User: How can a small helical binder grip a site made largely of loops, where aromatic rings lie among backbone polar groups and acidic side chains? The target is a DUF3299 domain-containing protein from Pseudomonadota.

Target sequence: MTQSKIVLTLLVSALLLGSHGEAQGITPPAVGTAVPERAKKPATPAGVAREIDWDELLPPDARSRFAAGPPPAVHDYLGEGSLAAQQVMDFSVNKALDGTNIKIPGFIVPLDIGKDGLVSEFFLVPYFGACIHVPPPPPNQIVYVRMSKGVALDSIYEAYWITGRMKTTNKTTRLGASAYQLDGSKVEVYKY

Starting minibinder, 64 residues: MSEIEKRKERILERVRENGGKDFDELYQEFLELLFELLEKGKIERRELYDEANMLIIELREISQ

Folding the sequences together gives this model.
């Protein structure tokens, strides 16, 4: 069904730049982090969810920082879930996102699965394998999503757009902590 | 060819040969390489996200 070779992060940038679908490896220019208009965002038409990427979840003054990924270390256990215990606890947020309608792409890590096979609570993460094969991302790079209706997922290997209202609020689960909660209204498979 | 590209090509070849029986282990090793490179400052967070997601996209295309 899906035939795209475009990566999720590159696709977000490519969609904003109007790529021709055949382009691969289009990297967004780093200039956006070097010439910040971070306190001033383009006006979004009323009632339309604004597309955001994972960098926008960082506080504006921290967007040029790197090394926010979880380390692969397995020491320092306290007897709780080993991957969740290794999460780097950075709860700093972009407060401008609070209460906004947004659309963000990522991978779903179910927190529940109902008897009908539907998922209504999950983490959204910026790459497949977070919380599963490696520790969760820092709390400001993971989103706790609560859907008003359960959704059927084709595969955990699929990327999805999640549309909803963002809140800058902490949520802790057995899989890790998030500094963002999204009241999700729509889930769409990410097209490449 | 970069270390990332060499590892990615090996994973894709292996999945083509055996139908993905080793995928989870191989993918976890790929993520560990990316985090090692990130810690050493050889790649940035966005590049780690891009490389992980490119591999997932290519693997999905093989499974078609």
């Amino acid at each position: 069904m899906t035939q795209s070779k475009i990566v999720l992060t590159l696709l977000v940038s490519a969609l904003l730049l109007g790529s021709h679908g055949e382009a691969q490896g289009i990297t967004p220019p780093a200039v956006g982090t070097a010439v910040p208009e971070r306190a001033k965002k383009p006006a979004t038409p009323a009632g339309v969810a604004r597309e955001i990427d994972w960098d926008e979840l960082l506080p504006p003054d921290a967007r040029s920082r790197f090394a926010a990924g979880p380390p692969p270390a397995v020491h320092d256990y306290l007897g709780e879930g080993s991957l969740a215990a290794q999460q780097v606890m950075d709860f700093s947020v972009n407060k401008a996102l609070d209460g906004t309608n947004i659309k963000i792409p990522g991978f779903i890590v179910p927190l529940d699965i109902g008897k009908d096979g539907l998922v209504s609570e999950f983490f959204l993460v910026p790459y497949f394998g977070a919380c599963i094969h490696v520790p969760p991302p820092p709390p400001n790079q993971i989103v706790y999503v609560r859907m008003s209706k359960g959704v059927a997922l084709d595969s955990i290997y699929e990327a999805y757009w999640i549309t909803g209202r963002m809140k800058t609020t902490n949520k802790t689960t057995r899989l890790g902590a998030s500094a963002y909660q999204l009241d999700g209204s729509k889930v769409e498979v990410y097209k490449y | 060819m970069s270390e990332i590209e060499k590892r990615k090509e090996r994973i894709l070849e292996r999945v083509r040969e055996n139908g993905g029986k080793d995928f989870d282990e191989l993918y976890q090793e790929f993520l560990e390489l990316l985090f090692e490179l990130l810690e050493k400052g050889k790649i940035e967070r966005r590049e780690l996200y891009d490389e992980a997601n490119m591999l997932i996209i290519e693997l999905r295309e093989i499974s078609q």

Model: It has to cover those rings while finding partners for the polar groups it buries. All structures and binding effects here are computed, and only experiments could confirm them. Each trial is compared with the reference, the best design so far. Edited residues belong to the binder, and the residues they touch belong to the target.

User: Phe35 in helix 2 touches Pro70, Tyr127 and Val134, while Ile57 in helix 3 touches Tyr192. Will the target be bound less tightly after Phe35→Ile/Ile57→Met?

Model: Yes, far less tightly, by prediction. No reliable binding pose emerges. Removing the broad ring at 35 may leave a gap, but either edit could be responsible.

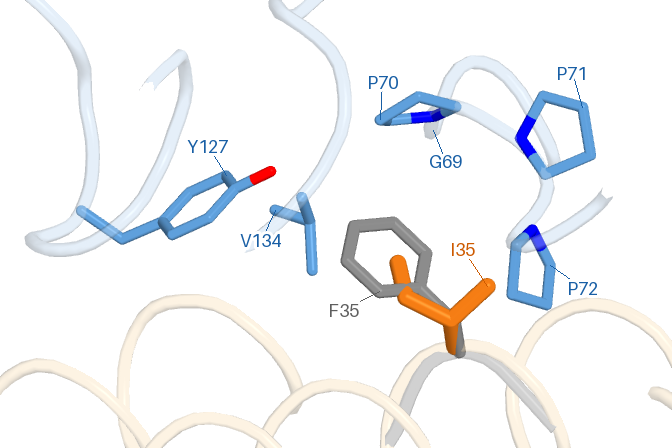
Phe35→Ile near target Pro70, Tyr127 and Val134, with the old side chain gray, the new one orange and target residues blue. Here and below, any dashes link polar atoms that lie close in one sampled model; the discussion ignores those that don't recur across predictions.

User: Asn53 in helix 3 lies against Phe107 and Tyr127 and hydrogen-bonds to the Pro126 backbone. Would Asn53→Trp bind weaker than the reference, or stronger?

Model: Much weaker is the prediction, with no dependable placement. Tryptophan is probably too bulky here and poorly shaped to replace the amide's hydrogen bond.

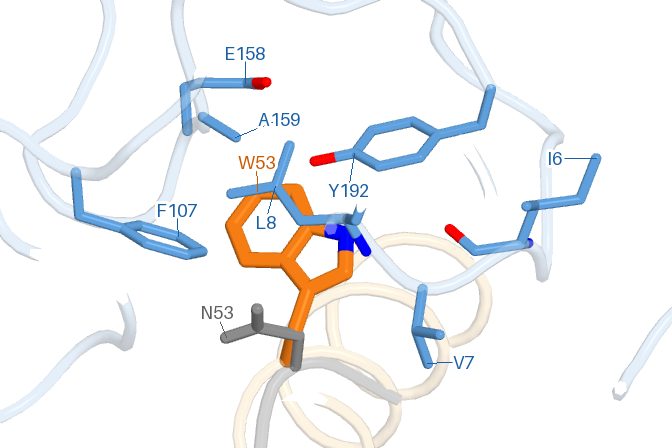
Asn53→Trp with target Phe107, Glu158, Ala159 and Tyr192.

User: Gln64, at the binder's C terminus, has no lasting contact. Should Gln64→Met be considered a downgrade?

Model: No, essentially a lateral move in predicted binding. Methionine finds no steady partner either, which may explain the indifference. The reference keeps Gln64.

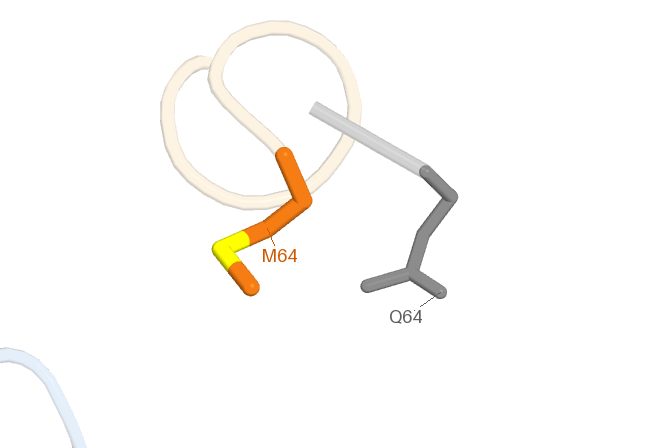
Gln64→Met, with no target residue near enough to draw.

User: Asn53 bonds to the Pro126 backbone, while neighbouring binder Met54 has no steady partner. Does Asn53→Val/Met54→Ala make the binder less sticky?

Model: Yes, it is predicted to be far less sticky, and its position becomes uncertain. Valine, like tryptophan, lacks the amide, which suggests that this group matters, although Ala54 may contribute.

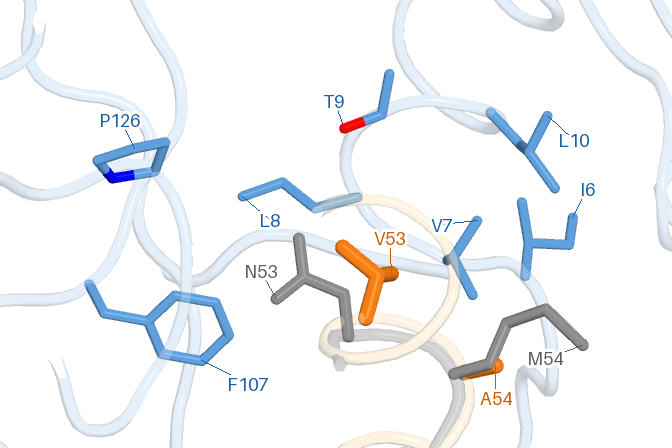
Asn53→Val/Met54→Ala with target Phe107 and Pro126.

User: Ile57 touches only Tyr192. Will the target be held less tightly after Ile57→Phe?

Model: No, much more tightly, as modelled. The pose shifts, and the ring reaches Ala159 and Tyr190 as well as Tyr192. A larger, flatter side chain seems to cover this tyrosine-rich patch better. This variant becomes the reference.

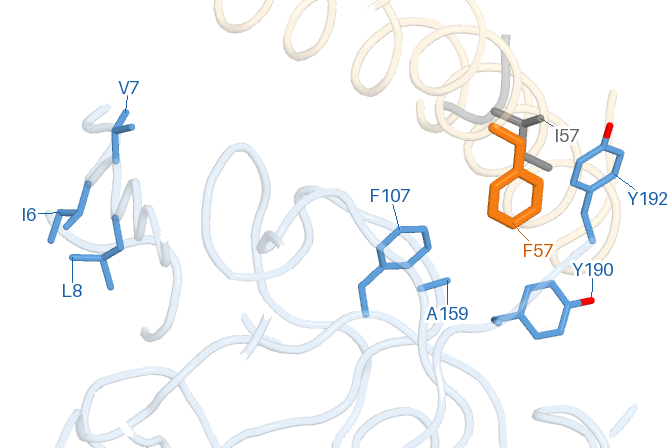
Ile57→Phe with target Phe107, Ala159, Tyr190 and Tyr192.

User: Phe23 in helix 2 rests on Tyr157. Would Phe23→Asp weaken binding or strengthen it?

Model: It is expected to weaken it greatly. Asp23 makes no lasting contact, and the binder sits differently. A short carboxylate that prefers water is probably a poor substitute for ring-to-ring packing.

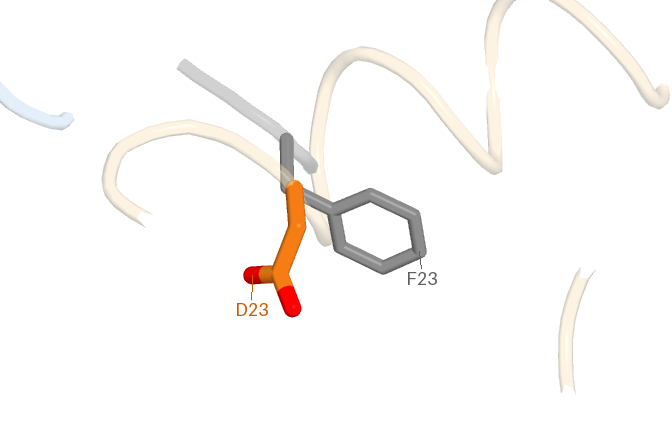
Phe23→Asp, with no target residue within drawing range.

User: Loop residue Glu44 now has no steady partner, and Ile56 in helix 3 touches Phe107 and Phe128. Is Glu44→Ser/Ile56→Phe a downgrade?

Model: No, a predicted upgrade, and both edits enter the reference. Ser44 meets Ala67, while Phe56 adds Tyr157 to its partners. In the shifted pose, binder Gln28 hydrogen-bonds to target His133, and binder Arg46 gains packing and a backbone-to-backbone bond with target Phe66. Binder Tyr27 and Arg60 lose packing against target His133 and Glu158, respectively. Fuller aromatic packing and a closer-fitting loop may both help, but their shares cannot be separated.

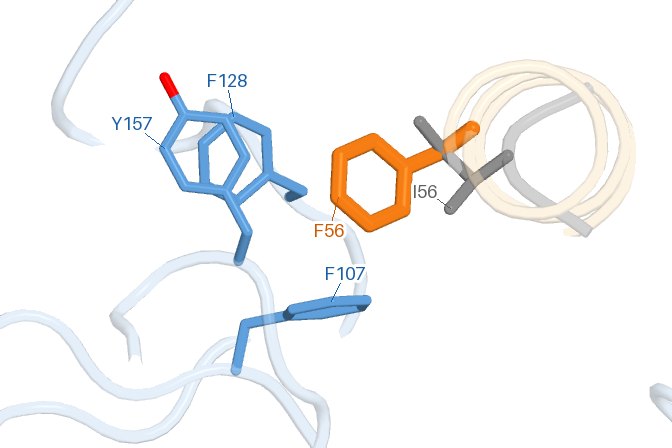
Ile56→Phe with target Phe107, Phe128 and Tyr157.

User: Leu38 in helix 2 leans on Pro71. With Leu38→Val, does the binder become less sticky?

Model: Yes, less sticky in the prediction. Val38 has no steady contact, and the shifted binder loses its Ser44 contact with target Ala67, though its Arg46 gains a salt bridge to target Asp53. Valine, branched close to the backbone, probably lacks leucine's reach.

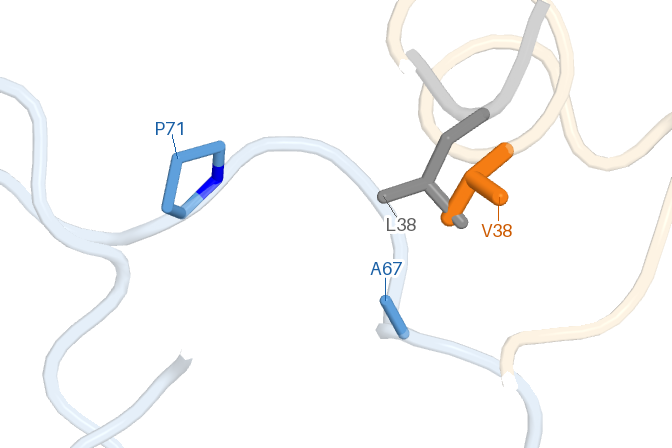
Leu38→Val with target Ala67 and Pro71.

User: In helix 3, Leu48 touches Tyr127, and Phe57 now meets Phe107, Ala159, Tyr190 and Tyr192. Will binding be looser after Leu48→Ile/Phe57→Leu?

Model: Yes, computed binding is far looser, without a trustworthy pose. That fits the value of a ring at 57, though altered branching at 48 could also disturb packing.

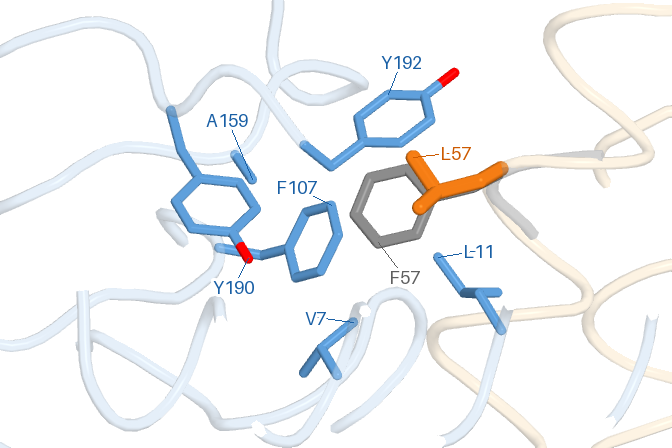
Phe57→Leu with target Phe107, Ala159, Tyr190 and Tyr192.

User: Leu38 touches Pro71, whereas Asp50 in helix 3 has no regular partner. Would Leu38→Ile/Asp50→Trp bind weaker or stronger?

Model: Weaker, the prediction says. Trp50 finds Pro28 and Pro29, but Ile38 only grazes Pro70 and Pro71. As the pose shifts, binder Gln28 loses its bond to target His133, and binder Phe35 leaves target Tyr127. Isoleucine branches early like valine and may share its drawback, though Trp50 could also displace the binder.

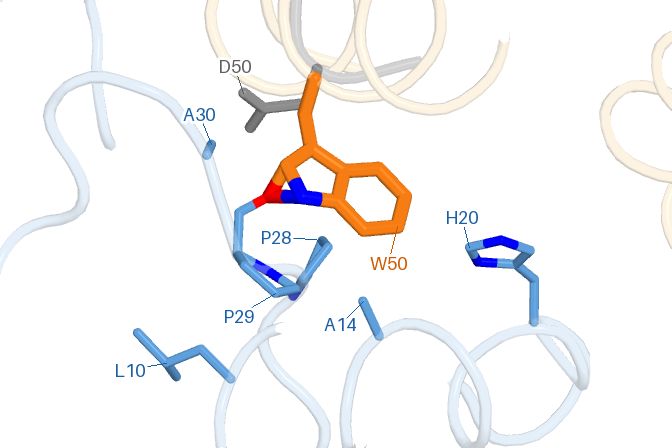
Asp50→Trp with target Pro28, Pro29 and Ala30.

User: Leu31 in helix 2 contacts Tyr127, Gly129 and Val134, and Phe56 contacts Phe107, Phe128 and Tyr157. Should Leu31→Gly/Phe56→Leu count as a downgrade?

Model: Yes, a large predicted downgrade. In a different pose, Gly31 holds nothing steadily, and Leu56 touches Tyr157 and Glu158. Both edits remove nonpolar surface, and glycine tends to destabilize helices, so either could hurt.

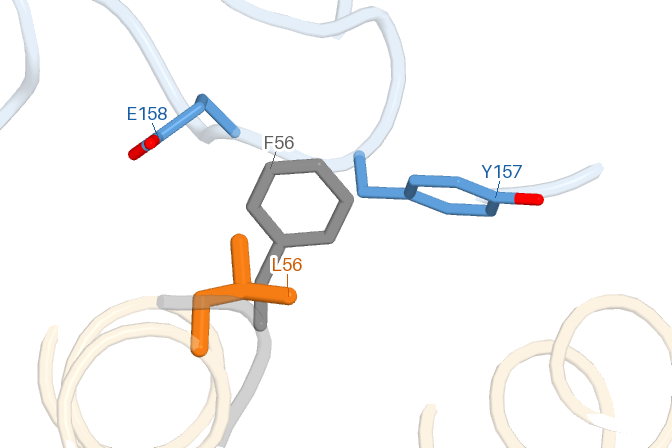
Phe56→Leu with target Tyr157 and Glu158.

User: Arg45 in helix 3 lies against Phe66 and Gln141, while Asn53 touches Tyr127 and bonds to the Pro126 backbone. Will the target be bound less tightly after Arg45→Ile/Asn53→Asp?

Model: Yes, far less tightly by computation, with no convincing placement. Aspartate matches asparagine in size but cannot donate a side-chain hydrogen bond and is costly to bury. This again points to the amide, although Ile45 may share the blame.

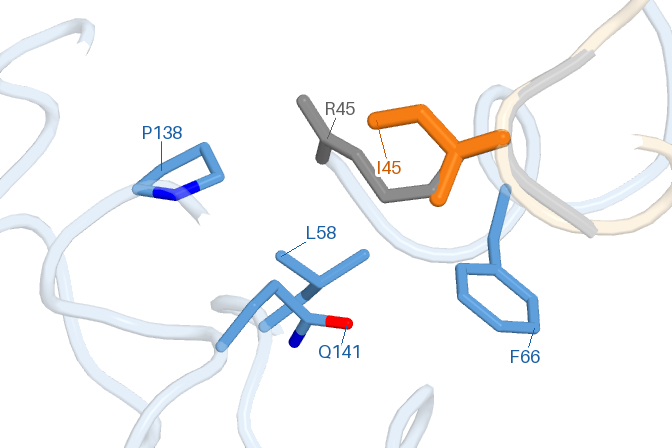
Arg45→Ile with target Leu58, Phe66, Pro138 and Gln141.

User: Gln28 in helix 2 touches and hydrogen-bonds to His133. Would Gln28→Asp bind weaker than the reference, or stronger?

Model: Weaker, as modelled. Asp28 keeps both interactions, while a shift separates binder Leu31 from target Gly129. These contacts do not clearly explain the decline.

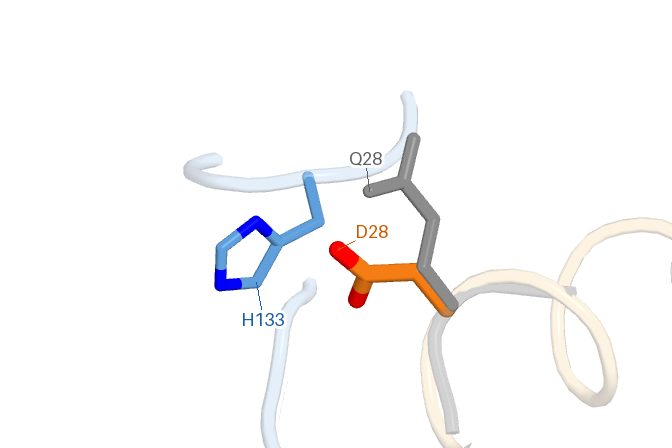
Gln28→Asp with target His133.

User: Glu39 in helix 2 just brushes Asp76 and Tyr77. Is Glu39→Trp a step down?

Model: No, predicted binding is about level, so the reference stands. The pose shifts and Trp39 settles against His75 and Leu78. Added contact with this loop apparently brings little net benefit.

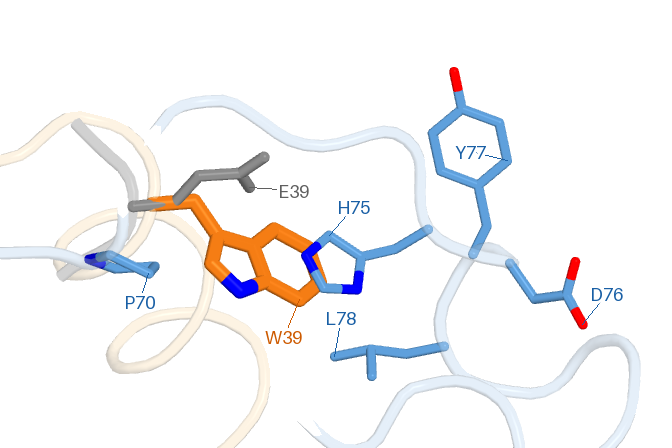
Glu39→Trp with target His75, Asp76, Tyr77 and Leu78.

User: Glu39 skims that same loop, and Ala52 in helix 3 sits against Tyr127. Does Glu39→Phe/Ala52→Val make the binder less sticky?

Model: Yes, far less sticky is the expectation, and no pose is dependable. Since position 39 tolerates tryptophan, the likelier cause is valine crowding Tyr127, though that edit is not isolated.

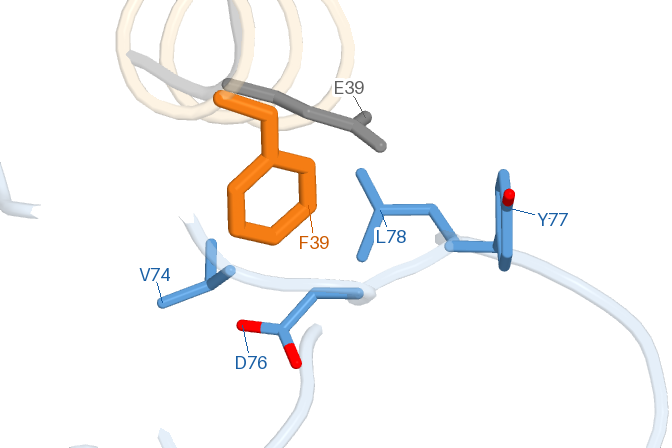
Glu39→Phe with target Val74, Asp76, Tyr77 and Leu78.

User: Ser44 touches Ala67, and Asp50 lacks a steady partner. Will the grip loosen after Ser44→His/Asp50→Met?

Model: Yes, the predicted grip is much looser, with no clear binding geometry. Histidine may not fit where the binder's loop approaches the target, but an effect of Met50 remains possible.

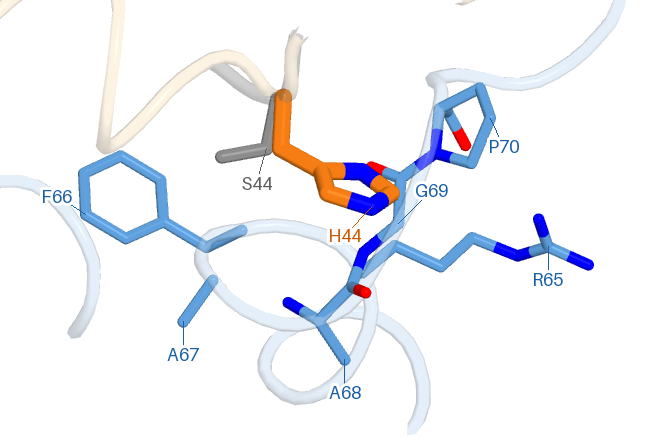
Ser44→His with target Phe66, Ala67 and Ala68.

User: Gln28 bonds to His133, and Met54 in helix 3 holds nothing steadily. Would Gln28→Thr/Met54→Glu bind weaker or stronger?

Model: Stronger, by prediction, and both edits join the reference. Thr28 touches His133 without the hydrogen bond, and Glu54 grazes Tyr192. With a shift in pose, binder Arg60 gains packing against target Tyr157, while binder Leu31 loses target Gly129. The bond to His133 therefore seems dispensable, but the contacts do not settle which edit helps or why.

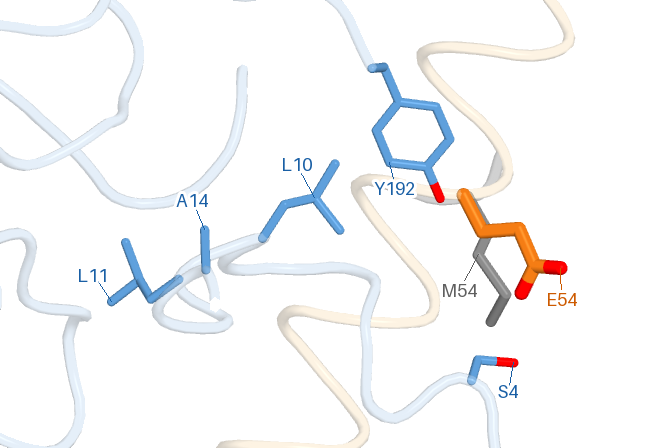
Met54→Glu with target Leu10, Leu11 and Tyr192.

User: Phe35 now touches Tyr77, Tyr127 and Val134. Tyr49 in helix 3 nestles among Trp54, Phe66, Pro126, Tyr127 and Gln141, hydrogen-bonding to Gln141. Should Phe35→Tyr/Tyr49→Trp be considered a downgrade?

Model: Yes, a downgrade in predicted binding. Tyr35 leaves Tyr77 but hydrogen-bonds to Tyr127 and the Pro135 backbone. Trp49 keeps its neighbours but loses the Gln141 bond. Among other changes in the shifted pose, binder Arg46 gains a salt bridge to target Asp53 and loses its backbone bond to target Phe66. The new polar contacts may not repay those losses, and neither edit can be singled out.

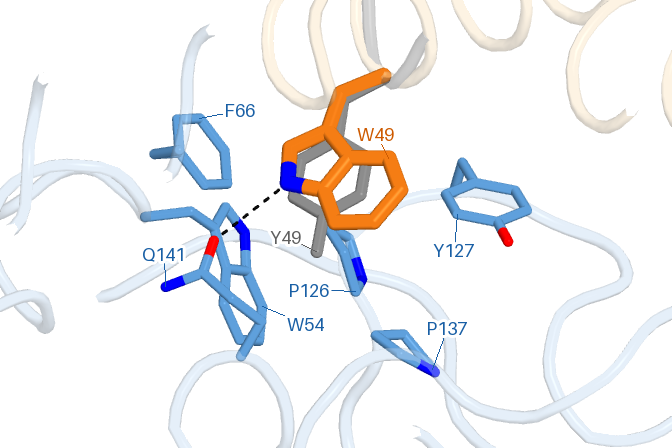
Tyr49→Trp with target Trp54, Phe66, Pro126, Tyr127 and Gln141.

User: Which design comes out best overall?

Model: The one carrying Gln28→Thr/Glu44→Ser/Met54→Glu/Ile56→Phe/Ile57→Phe. It is predicted to bind far better than the start, with a confidently modelled interface.

Its sequence: MSEIEKRKERILERVRENGGKDFDELYTEFLELLFELLEKGKISRRELYDEANELFFELREISQ

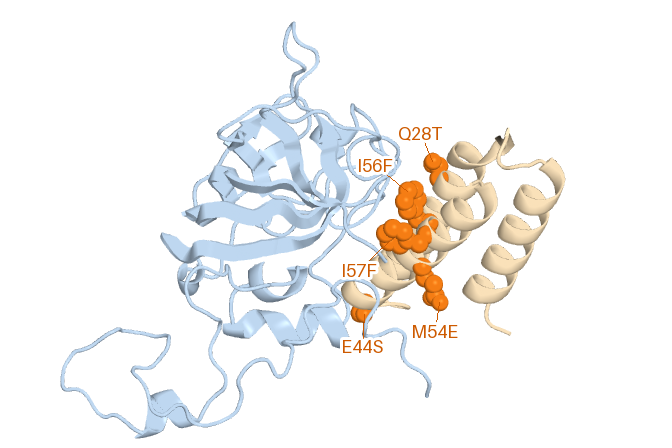
The whole final complex, with the target pale blue, the binder pale orange and side chains that differ from the start as orange spheres.

User: What does this target want from a binder?

Model: The predictions favor aromatic rings against its aromatic patches. The clearest cases are binder Phe57 against target Tyr190 and Tyr192, and binder Phe23 against target Tyr157. Paired edits also support binder Phe56 between target Phe107, Phe128 and Tyr157.

Around target Tyr127, they favor close nonpolar packing from binder Leu31, Phe35, Leu48 and a small Ala52, with binder Leu38 reaching to target Pro71. Polar anchors complete the modelled fit: binder Asn53 and Tyr27 bond to the target backbone at Pro126 and Phe128, and binder Tyr49 bonds to target Gln141. Binder Arg46 and Arg60, never edited here, pair with target Asp55 and Glu158. Small polar Ser44 and Thr28 suit the binder, though each arrives with another edit.

The predictions argue against replacing the binder's amide at 53, removing its central rings, putting aspartate at 23 or 28, or using early-branching side chains at 38. Extra bulk at 44 and 52 looks risky too, and tryptophan at the peripheral positions 39 and 50 adds contacts without a predicted gain in these variants.